# Shaping a minibinder for a Sphingomonas lysozyme

The target is a lysozyme from the bacterium Sphingomonas. The site of interest is mostly helical, with exposed nonpolar side chains among lysines, arginines and aspartates.

Target sequence: MGSHLGRQGVRIRLPSTSPVGRGDPGRLRPIVDPARKRAERSPETDALKSSAANMRMSLKGRQFIVRHEGQPGVSQRLHHPTAASGVTIGPGYDMKDRTQASIAADLEAIGVAPNVAAKAAQGAGKQAAAATNFVNANKNLLSLTDAQQAQLLQRVIAQYERPVRRDVRIELTQYQFDALVSYAYNTGGGWSKVIKLINEERYHDAMMQLSKYVYSGKQRVDSLVRRRAAETKLFLYGEYR

Starting binder, 77 residues: GKEERIKAFKEFKKEVEEKLKELKEKEKKEPGKYEISIEFAEHMLKVMDDLEKDEDDITEEIMKYLYDLFEALIRGV

The two are predicted to dock like this:
């Protein structure tokens, strides 16, 4: 059982901010209000474990994905992030493996006009040059607000929660669940090997395996290197950065 | 600047190489215990070899993430 409690200074938040291991810097509050409980405000208090089967990604987890999937000036519009990706919009909404009907429905649900949603949905299934050509032909079709991007992510995150709920047989903290959903959302590979190690409670080994998946096709992708590192710190230490 | 970052990168790569050597010696003494850590250190070196092909890829941000991954490696063994 690889609990992070000891490393987080109880669980409030592994500071992990310095080469020298500092204790938990943010947990105590000098405000003298004895009725107020502080336990729910720190990574350490988030260390309560639950069966993965009943968990949903937290708001902090969704914000974590937005930070790591968003590209300033790019995410609001149709884009094609890598040769292996499909037509993409918002943080990580990739159309390559989605149907035209589901894309149109998702976009309408977040407030995109039906004719615009239908046009964007024609990106369904495209990849490589076809995806690039579609993006270029439709540069100005739509530009999602921040609220629409958050709504889009919330709307589709359930499909990435399901593999975690399905495959993890041990209890997790909320931040461990969130880290695994983030990994499921953009894996780069290795799911079965990582989850096997998670189920054996070999958490450092699991994170080492997870961290190897930084390629899209044959190309190293710097955003995946960054993301794997952030997911490792989230899973092992409860750090939502 | 950039020259100092490249120097730090090369020094860090040596540190990862020394850790890999250490893990391999430990694995000889305790077979099966360090296999995944060895594979990960080898992976880090592969990524760093790729980065050396274009030193413009060695940004402050990528260095930060490589340090974070190395920290997780050393704290896990």
């Amino acid at each position: 059982m690889g609990s992070h409690l000891g490393r987080q200074g109880v669980r409030i938040r592994l500071p992990s901010t310095s080469p020298v291991g500092r204790g938990d810097p943010g947990r105590l509050r000098p405000i003298v209000d004895p009725a107020r409980k502080r336990a729910e405000r720190s990574p350490e208090t988030d260390a309560l474990k639950s069966s993965a089967a009943n968990m949903r990604m937290s708001l902090k987890g969704r914000q974590f994905i937005v930070r790591h999937e968003g590209q300033p000036g790019v995410s609001q519009r149709l884009h094609h992030p890598t040769a292996a990706s499909g037509v993409t919009i918002g943080p990580g909404y990739d159309m390559k493996d989605r149907t035209q009907a589901s894309i149109a429905a998702d976009l309408e649900a977040i407030g995109v006009a039906p004719n615009v949603a239908a046009k964007a949905a024609q990106g369904a299934g495209k990849q490589a040059a076809a995806a690039t050509n579609f993006v270029n032909a439709n540069k100005n079709l739509l530009s999602l607000t921040d609220a629409q991007q958050a709504q889009l992510l919330q709307r589709v995150i359930a499909q990435y929660e399901r593999p975690v709920r399905r495959d993890v047989r041990i209890e997790l903290t909320q931040y461990q669940f969130d880290a695994l959903v983030s990994y499921a959302y953009n894996t780069g590979g290795g799911w079965s090997k990582v989850i096997k190690l998670i189920n054996e409670e070999r958490y450092h080994d699991a994170m080492m395996q997870l961290s190897k998946y930084v390629y899209s096709g044959k190309q190293r992708v710097d955003s995946l290197v960054r993301r794997r590192a952030a997911e490792t710190k989230l899973f092992l230490y409860g750090e939502y950065r | 600047g950039k020259e100092e970052r490249i120097k730090a990168f090369k020094e860090f790569k040596k540190e990862v190489e020394e850790k890999l050597k250490e893990l391999k010696e430990k694995e000889k003494k305790e077979p099966g215990k360090y296999e995944i850590s060895i594979e990960f250190a080898e992976h880090m070196l592969k990524v760093m070899d790729d980065l050396e092909k274009d030193e413009d890829d060695i940004t402050e941000e990528i260095m930060k993430y490589l340090y974070d991954l190395f920290e997780a490696l050393i704290r896990g063994v």

Two binder helices meet this surface. Helix 2 lies along the target's Met208 and Lys212, while helix 3 runs past its Arg226, Ala229 and Lys233. All structures here are modeled, and each verdict on binding is predicted from them rather than measured. Every round makes two replacements in the binder and compares the result with the best design so far.

## Round 1: Val47Ile and Phe70Tyr

Problem: What comes of an extra carbon on helix 2 and an extra hydroxyl on helix 3?

Solution: The pair is predicted to stabilize the complex greatly. Val47 only grazes target Arg220, whereas the longer isoleucine rests against it. Neither ring at position 70 makes a steady target contact.

The binder also shifts, bringing its Ile36 and Ser37 onto target Met208, though its Glu61 loses packing against target Arg226. Binder Asp50 takes over the Arg220 salt bridge from Asp57, which no longer sits near the target's like-charged Asp222. Better packing and less repulsion may explain the gain, but neither replacement can be credited alone. Both carry forward.

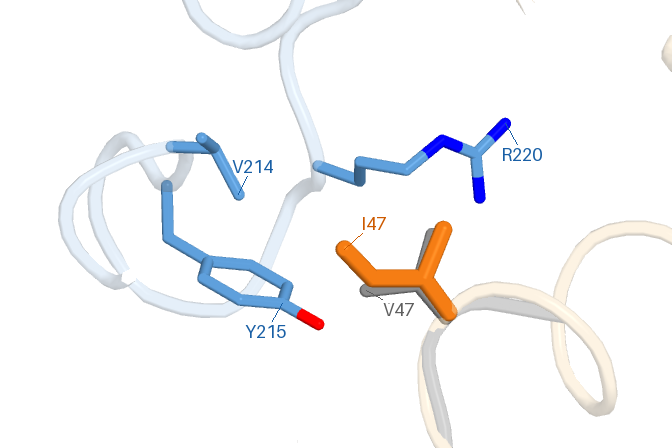
Val47Ile, with the old side chain gray, the new one orange, and target Val214, Tyr215 and Arg220 blue. Throughout, dashed lines are the polar contacts of just the one model drawn; the text follows the consensus of the predictions, so the two can differ.

## Round 2: Glu39Trp and Ala72Trp

Problem: How does the binder fare with a tryptophan on each interface helix?

Solution: The change is computed to be strongly unfavorable and is dropped. Glu39 offers a salt bridge to target Lys212 and a hydrogen bond to Gln209, while Ala72 fits against target Tyr237. The variant has no reliable pose, so lost charge pairing and crowding are only plausible causes.

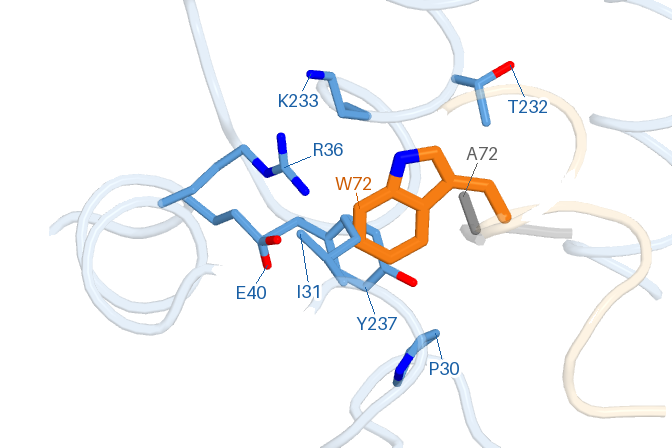
Ala72Trp with target residues including Thr232, Lys233 and Tyr237.

## Round 3: Asp50Glu and Asp68Gln

Problem: What if one aspartate lengthens and another becomes a neutral amide?

Solution: A large destabilization is predicted, so both aspartates stay. Asp50 on helix 2 pairs with target Arg220, and Asp68 on helix 3 with target Lys233. Glutamine cannot form a salt bridge, and glutamate may misplace its charge, although the variant's placement is too uncertain to check.

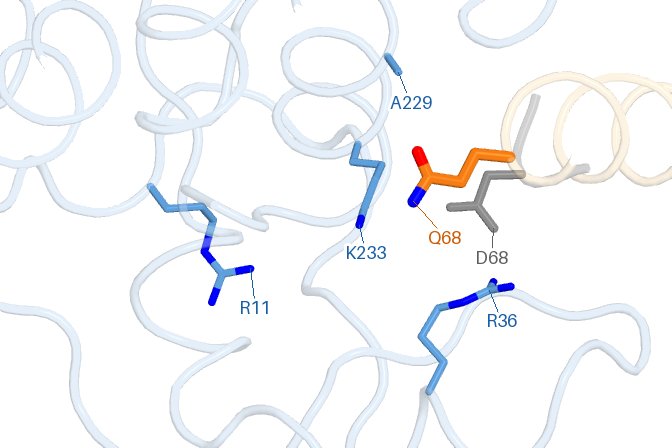
Asp68Gln with target Arg11, Arg36, Ala229 and Lys233.

## Round 4: Ser37Leu and Tyr67His

Problem: Do leucine on helix 2 and histidine on helix 3 suit the site?

Solution: Together they are computed to be highly unfavorable, and neither is kept. Leucine touches target Met208 as serine does, but histidine gives up Tyr67's contact with target His4. The binder moves, and its Ile74 leaves Met208. Either loss of packing could contribute.

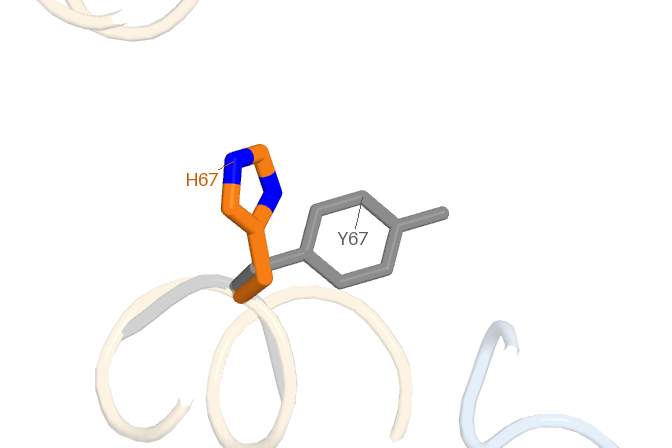
Tyr67His, with no target residue near enough to draw.

## Round 5: Ser37Pro and Tyr65Thr

Problem: What happens with a proline in helix 2 and a smaller side chain on helix 3?

Solution: This combination is predicted to stabilize the complex. Pro37 keeps the contact with target Met208. Tyr65 lies against target Arg226 and Ala229, whereas threonine meets Val225 and Arg226. As the pose adjusts, binder Glu61 regains its packing on Arg226, while binder Leu51 and Leu69 leave target Arg220 and Ser211, respectively.

Proline often disrupts helices, but here it may hold the backbone in a useful shape, or threonine may let helix 3 settle better. Their effects cannot be separated, and both join the best design so far.

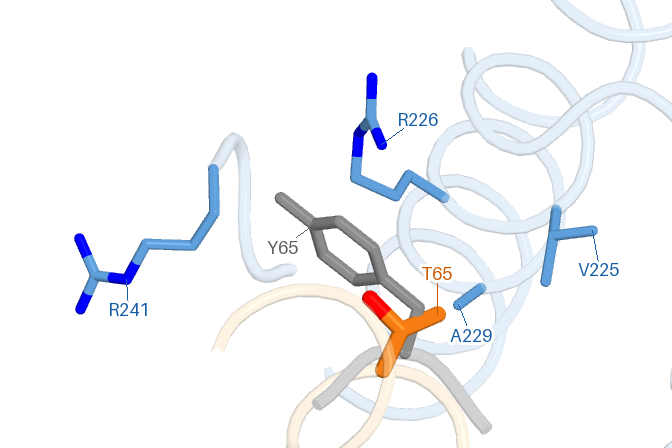
Tyr65Thr with target Val225, Arg226, Ala229 and Arg241.

## Round 6: Ile36Lys and Asp68Ala

Problem: What follows from adding a positive charge and removing a negative one?

Solution: The complex is predicted to be far less stable, and the variant is set aside without a dependable pose. Ile36 covers target Leu197, Asp205 and Met208, a partly greasy patch that may resist a charge. Alanine also cannot maintain Asp68's salt bridge to target Lys233.

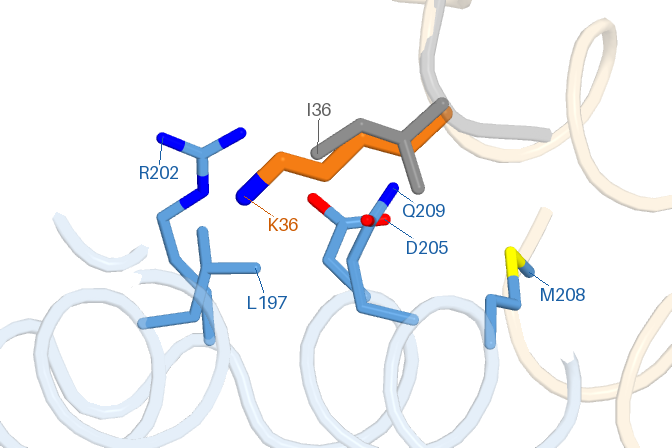
Ile36Lys with target residues including Leu197, Asp205 and Met208.

## Round 7: Ile36Asn and Leu73Met

Problem: Can a polar amide and a flexible methionine stand in for two branched hydrocarbons?

Solution: The result is computed to be very unfavorable and is discarded. Asn36 keeps target Asp205 and hydrogen-bonds to Gln209, but loses Leu197 and Met208. Leu73 nestles among target His204, Met207, Met208 and Thr232, of which methionine retains only Met208. Binder Ala72 and Ile74 lose packing too, and new contacts elsewhere apparently fail to compensate.

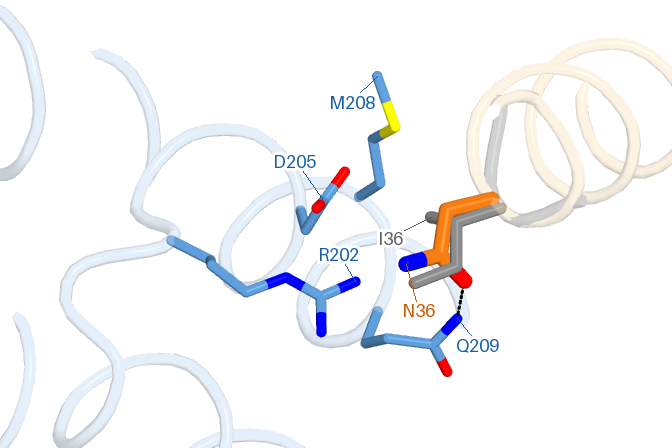
Ile36Asn with target Arg202, Asp205, Met208 and Gln209.

## Round 8: Ile36Glu and Phe40Val

Problem: How does helix 2 respond to gaining an acid and giving up a ring?

Solution: These replacements are predicted to destabilize the complex severely and go no further. No trustworthy pose emerges. Glutamate would put negative charge where Ile36 meets target Asp205, and valine is probably too short to match Phe40's reach to target Met208 and Ser211.

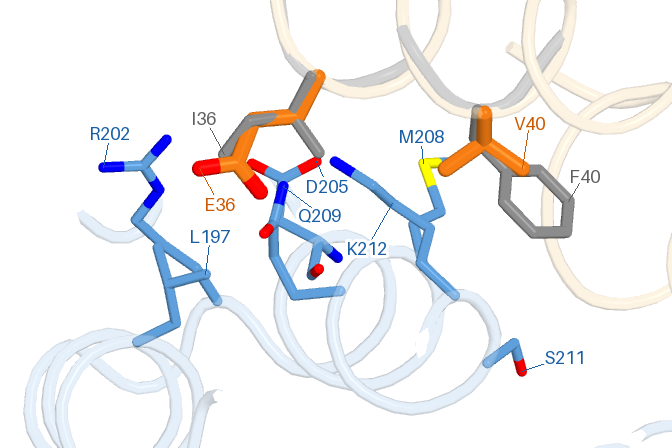
Ile36Glu and Phe40Val with target residues including Asp205, Met208 and Ser211.

## Round 9: Phe40Ile and Lys46Gly

Problem: What do isoleucine and glycine bring to helix 2?

Solution: Their computed effect is strongly unfavorable, so neither stays. Isoleucine lacks the flat face that Phe40 offers target Met208. Lys46 has no lasting target contact, but glycine could loosen the helix. With the pose unresolved, both explanations remain inferences.

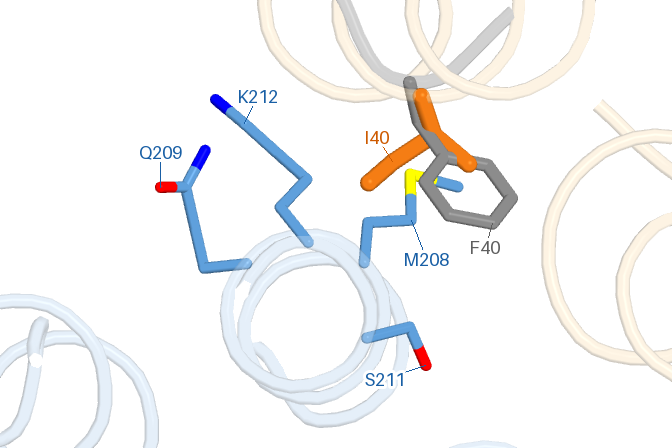
Phe40Ile with target Met208, Gln209, Ser211 and Lys212.

## Round 10: His43Asp and Thr65Tyr

Problem: What if tyrosine returns to position 65 alongside a new acid on helix 2?

Solution: The prediction is a much less stable complex, and the pair is rejected. His43 leans on target Lys212, which aspartate scarcely reaches despite its opposite charge. Tyr65 keeps target Arg226 but trades Val225 for Val10 and Ala229 in a different pose. Earlier designs accommodate this tyrosine, which casts some suspicion on Asp43 without isolating it.

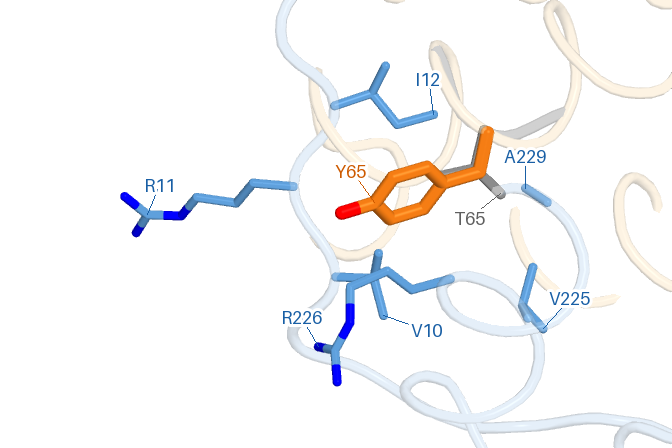
Thr65Tyr with target residues including Val10, Val225, Arg226 and Ala229.

## Round 11: Glu61Arg and Leu73Tyr

Problem: How do a charge reversal and a new ring play out on helix 3?

Solution: They are computed to be highly unfavorable and are left behind. Arginine would face target Arg226 with a like charge where Glu61 forms a salt bridge. Tyrosine may be too bulky for Leu73's niche by target Met207 and Met208. No convincing pose is available to test either idea.

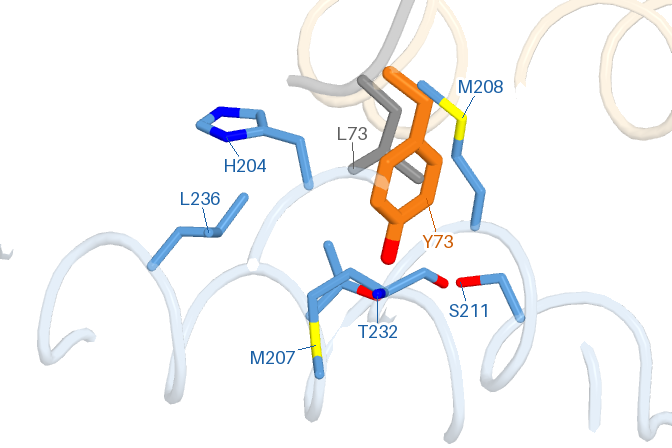
Leu73Tyr with target residues including His204, Met207, Met208 and Thr232.

## Round 12: Ile36Arg and Ile62Val

Problem: What happens when one isoleucine becomes arginine and another loses a carbon?

Solution: Strong destabilization is predicted, and both isoleucines remain. Arg36 preserves Ile36's packing partners and hydrogen-bonds to target Gln209, but approaches the target's positive Arg202. On helix 3, valine loses Ile62's hold on target Asp222 and Val225. Binder Leu73 also leaves target His204, and Ile74 leaves Met208. Repulsion and thinner packing may both matter.

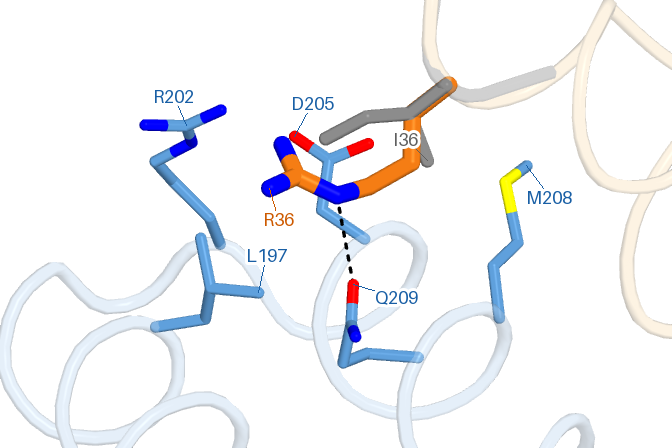
Ile36Arg with target residues including Arg202, Asp205 and Gln209.

## Round 13: Ile36Arg and Ala72Gly

Problem: Does the same arginine behave differently when paired with a glycine?

Solution: This version is also computed to be very unfavorable and is dropped. Arg36 again sits near target Arg202, now without the Met208 contact. Glycine merely brushes target Tyr237, where alanine's methyl group rests. The recurring repulsion suggests that arginine fits poorly here, though it is never tested alone.

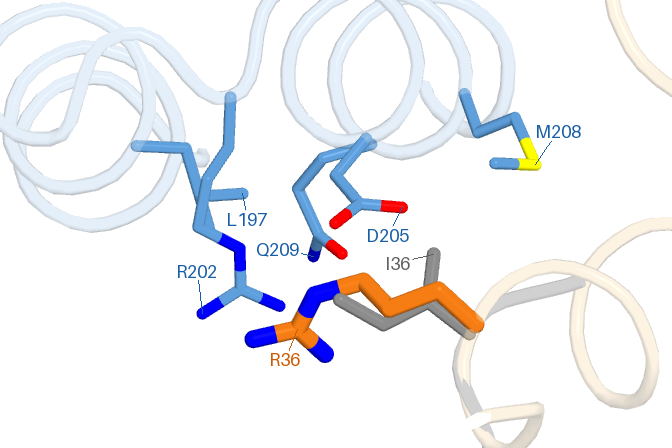
Ile36Arg with target residues including Leu197, Arg202 and Met208.

## Round 14: Leu69Arg and Ala72Gly

Problem: What if that glycine comes with an arginine on its own helix?

Solution: The pair is predicted to destabilize the complex greatly and is not adopted. Leu69 sits on target Ala229, between Arg226 and Lys233, where another positive charge is probably unwelcome. Glycine again removes the methyl facing target Tyr237. The variant cannot be placed with confidence.

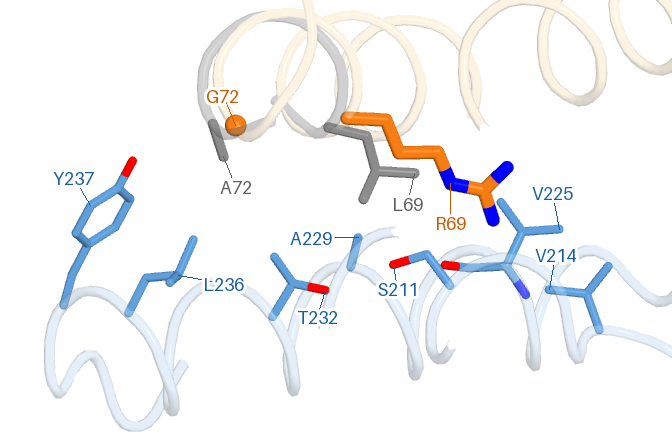
Leu69Arg and Ala72Gly with target residues including Ala229 and Tyr237.

## Round 15: Phe40Trp and Leu69Ser

Problem: How does a larger ring on helix 2 combine with a small polar residue on helix 3?

Solution: The combination is computed to be unfavorable, though less so than the other setbacks, and is not kept. Trp40 holds on to target Met208 and hydrogen-bonds to Ser211, while Ser69 nearly loses leucine's contact with target Ala229. Binder Ala72 gains a backbone hydrogen bond to target His204, but the lost packing may outweigh both new bonds.

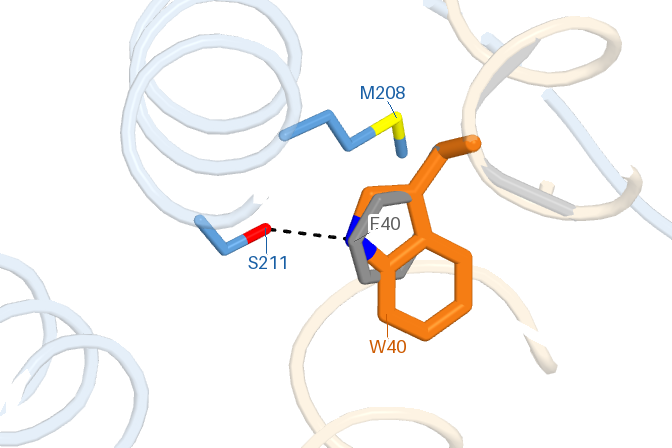
Phe40Trp with target Met208 and Ser211.

## Round 16: Leu69Val and Leu73Tyr

Problem: Can helix 3 trade bulk between neighboring turns?

Solution: The trade is predicted to destabilize the complex sharply, so both leucines stay. Valine may fall short of target Ala229, and tyrosine may crowd the spot Leu73 fills beside target Met207 and Thr232. As with the earlier Tyr73 variant, the pose is uncertain.

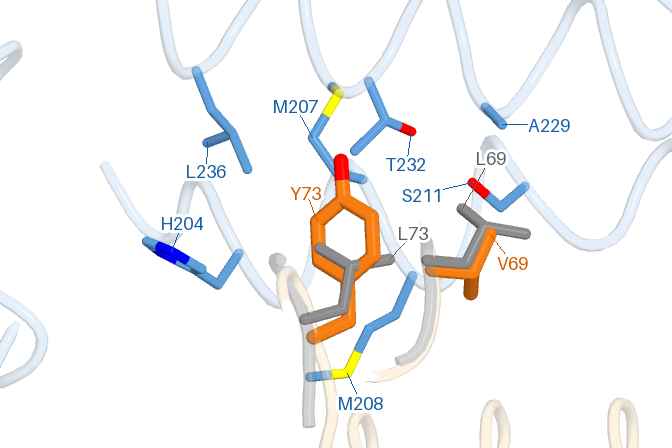
Leu73Tyr and Leu69Val with target residues including Met207, Ala229 and Thr232.

## Round 17: Glu39Trp and Glu61Trp

Problem: What is the effect of exchanging two glutamates for tryptophans?

Solution: It is computed to be strongly unfavorable, and the glutamates are retained. They form salt bridges with target Lys212 and Arg226. Tryptophan can stack against such positive side chains, but no credible pose appears to show it making up for the missing charges.

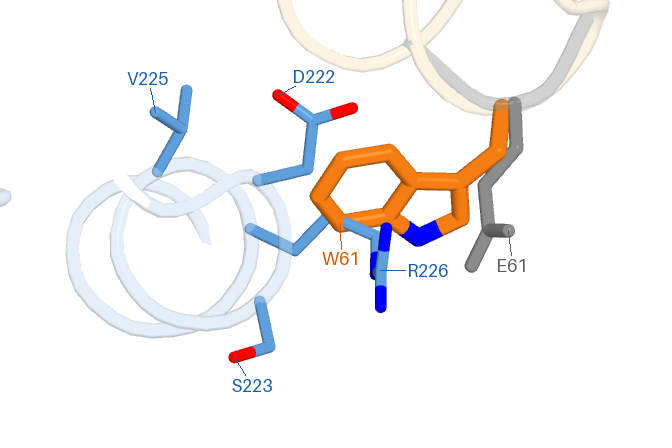
Glu61Trp with target Asp222, Ser223, Val225 and Arg226.

## Round 18: Glu39Arg and Ile74Thr

Problem: What do a charge reversal on helix 2 and a threonine on helix 3 do?

Solution: They are predicted to destabilize the complex heavily and are discarded. Arginine would turn Glu39's attraction to target Lys212 into repulsion, and threonine offers target Met208 less nonpolar surface than Ile74. Without a reliable pose, this reading is tentative.

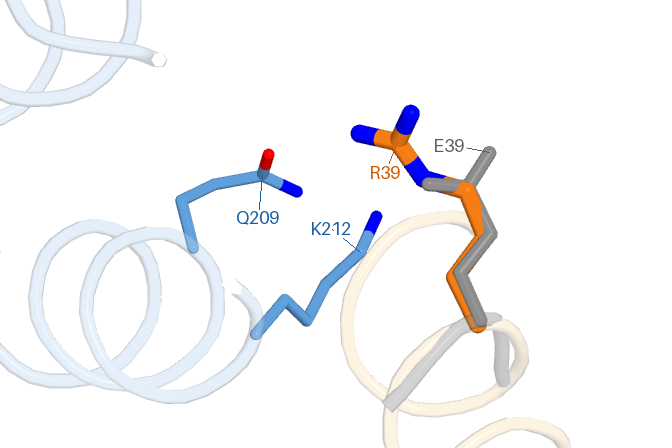
Glu39Arg with target Gln209 and Lys212.

## What this target wants from a binder

The best design overall comes from round 5 and carries Ser37Pro, Val47Ile, Tyr65Thr and Phe70Tyr. It has a confidently modeled interface and is predicted to form a far more stable complex than the starting binder.

Final sequence: GKEERIKAFKEFKKEVEEKLKELKEKEKKEPGKYEIPIEFAEHMLKIMDDLEKDEDDITEEIMKTLYDLYEALIRGV

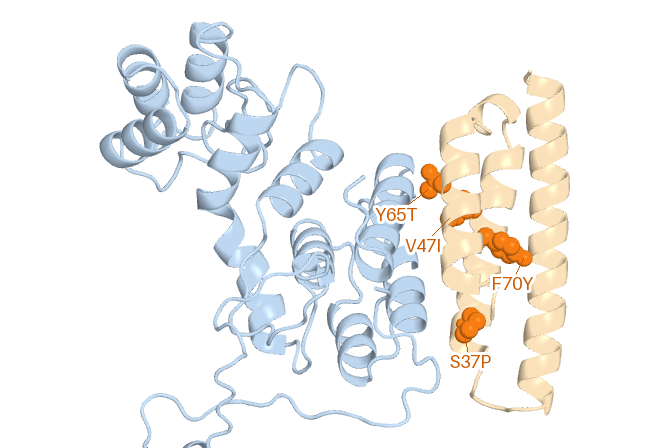
The final complex, with the target pale blue, the binder pale orange and side chains that differ from the start as orange spheres.

Because replacements come in pairs, lessons about single positions are inferences. The predictions favor a nonpolar cluster around target Met208, built from binder Ile36, Pro37, Phe40, Leu73 and Ile74. Beyond it, they favor aliphatic side chains at binder positions 47, 62 and 69, histidine at 43, and compact threonine and alanine at 65 and 72.

They also favor acids facing the target's positive charges: binder Glu39, Asp50, Glu61 and Asp68 pair with target Lys212, Arg220, Arg226 and Lys233, respectively. They argue against removing those acids, putting polar or charged residues at 36 or 69, shrinking Phe40, placing rings at 72 or 73, and introducing glycine into the helices. In these models, a new hydrogen bond never rescues a variant that gives up nonpolar packing.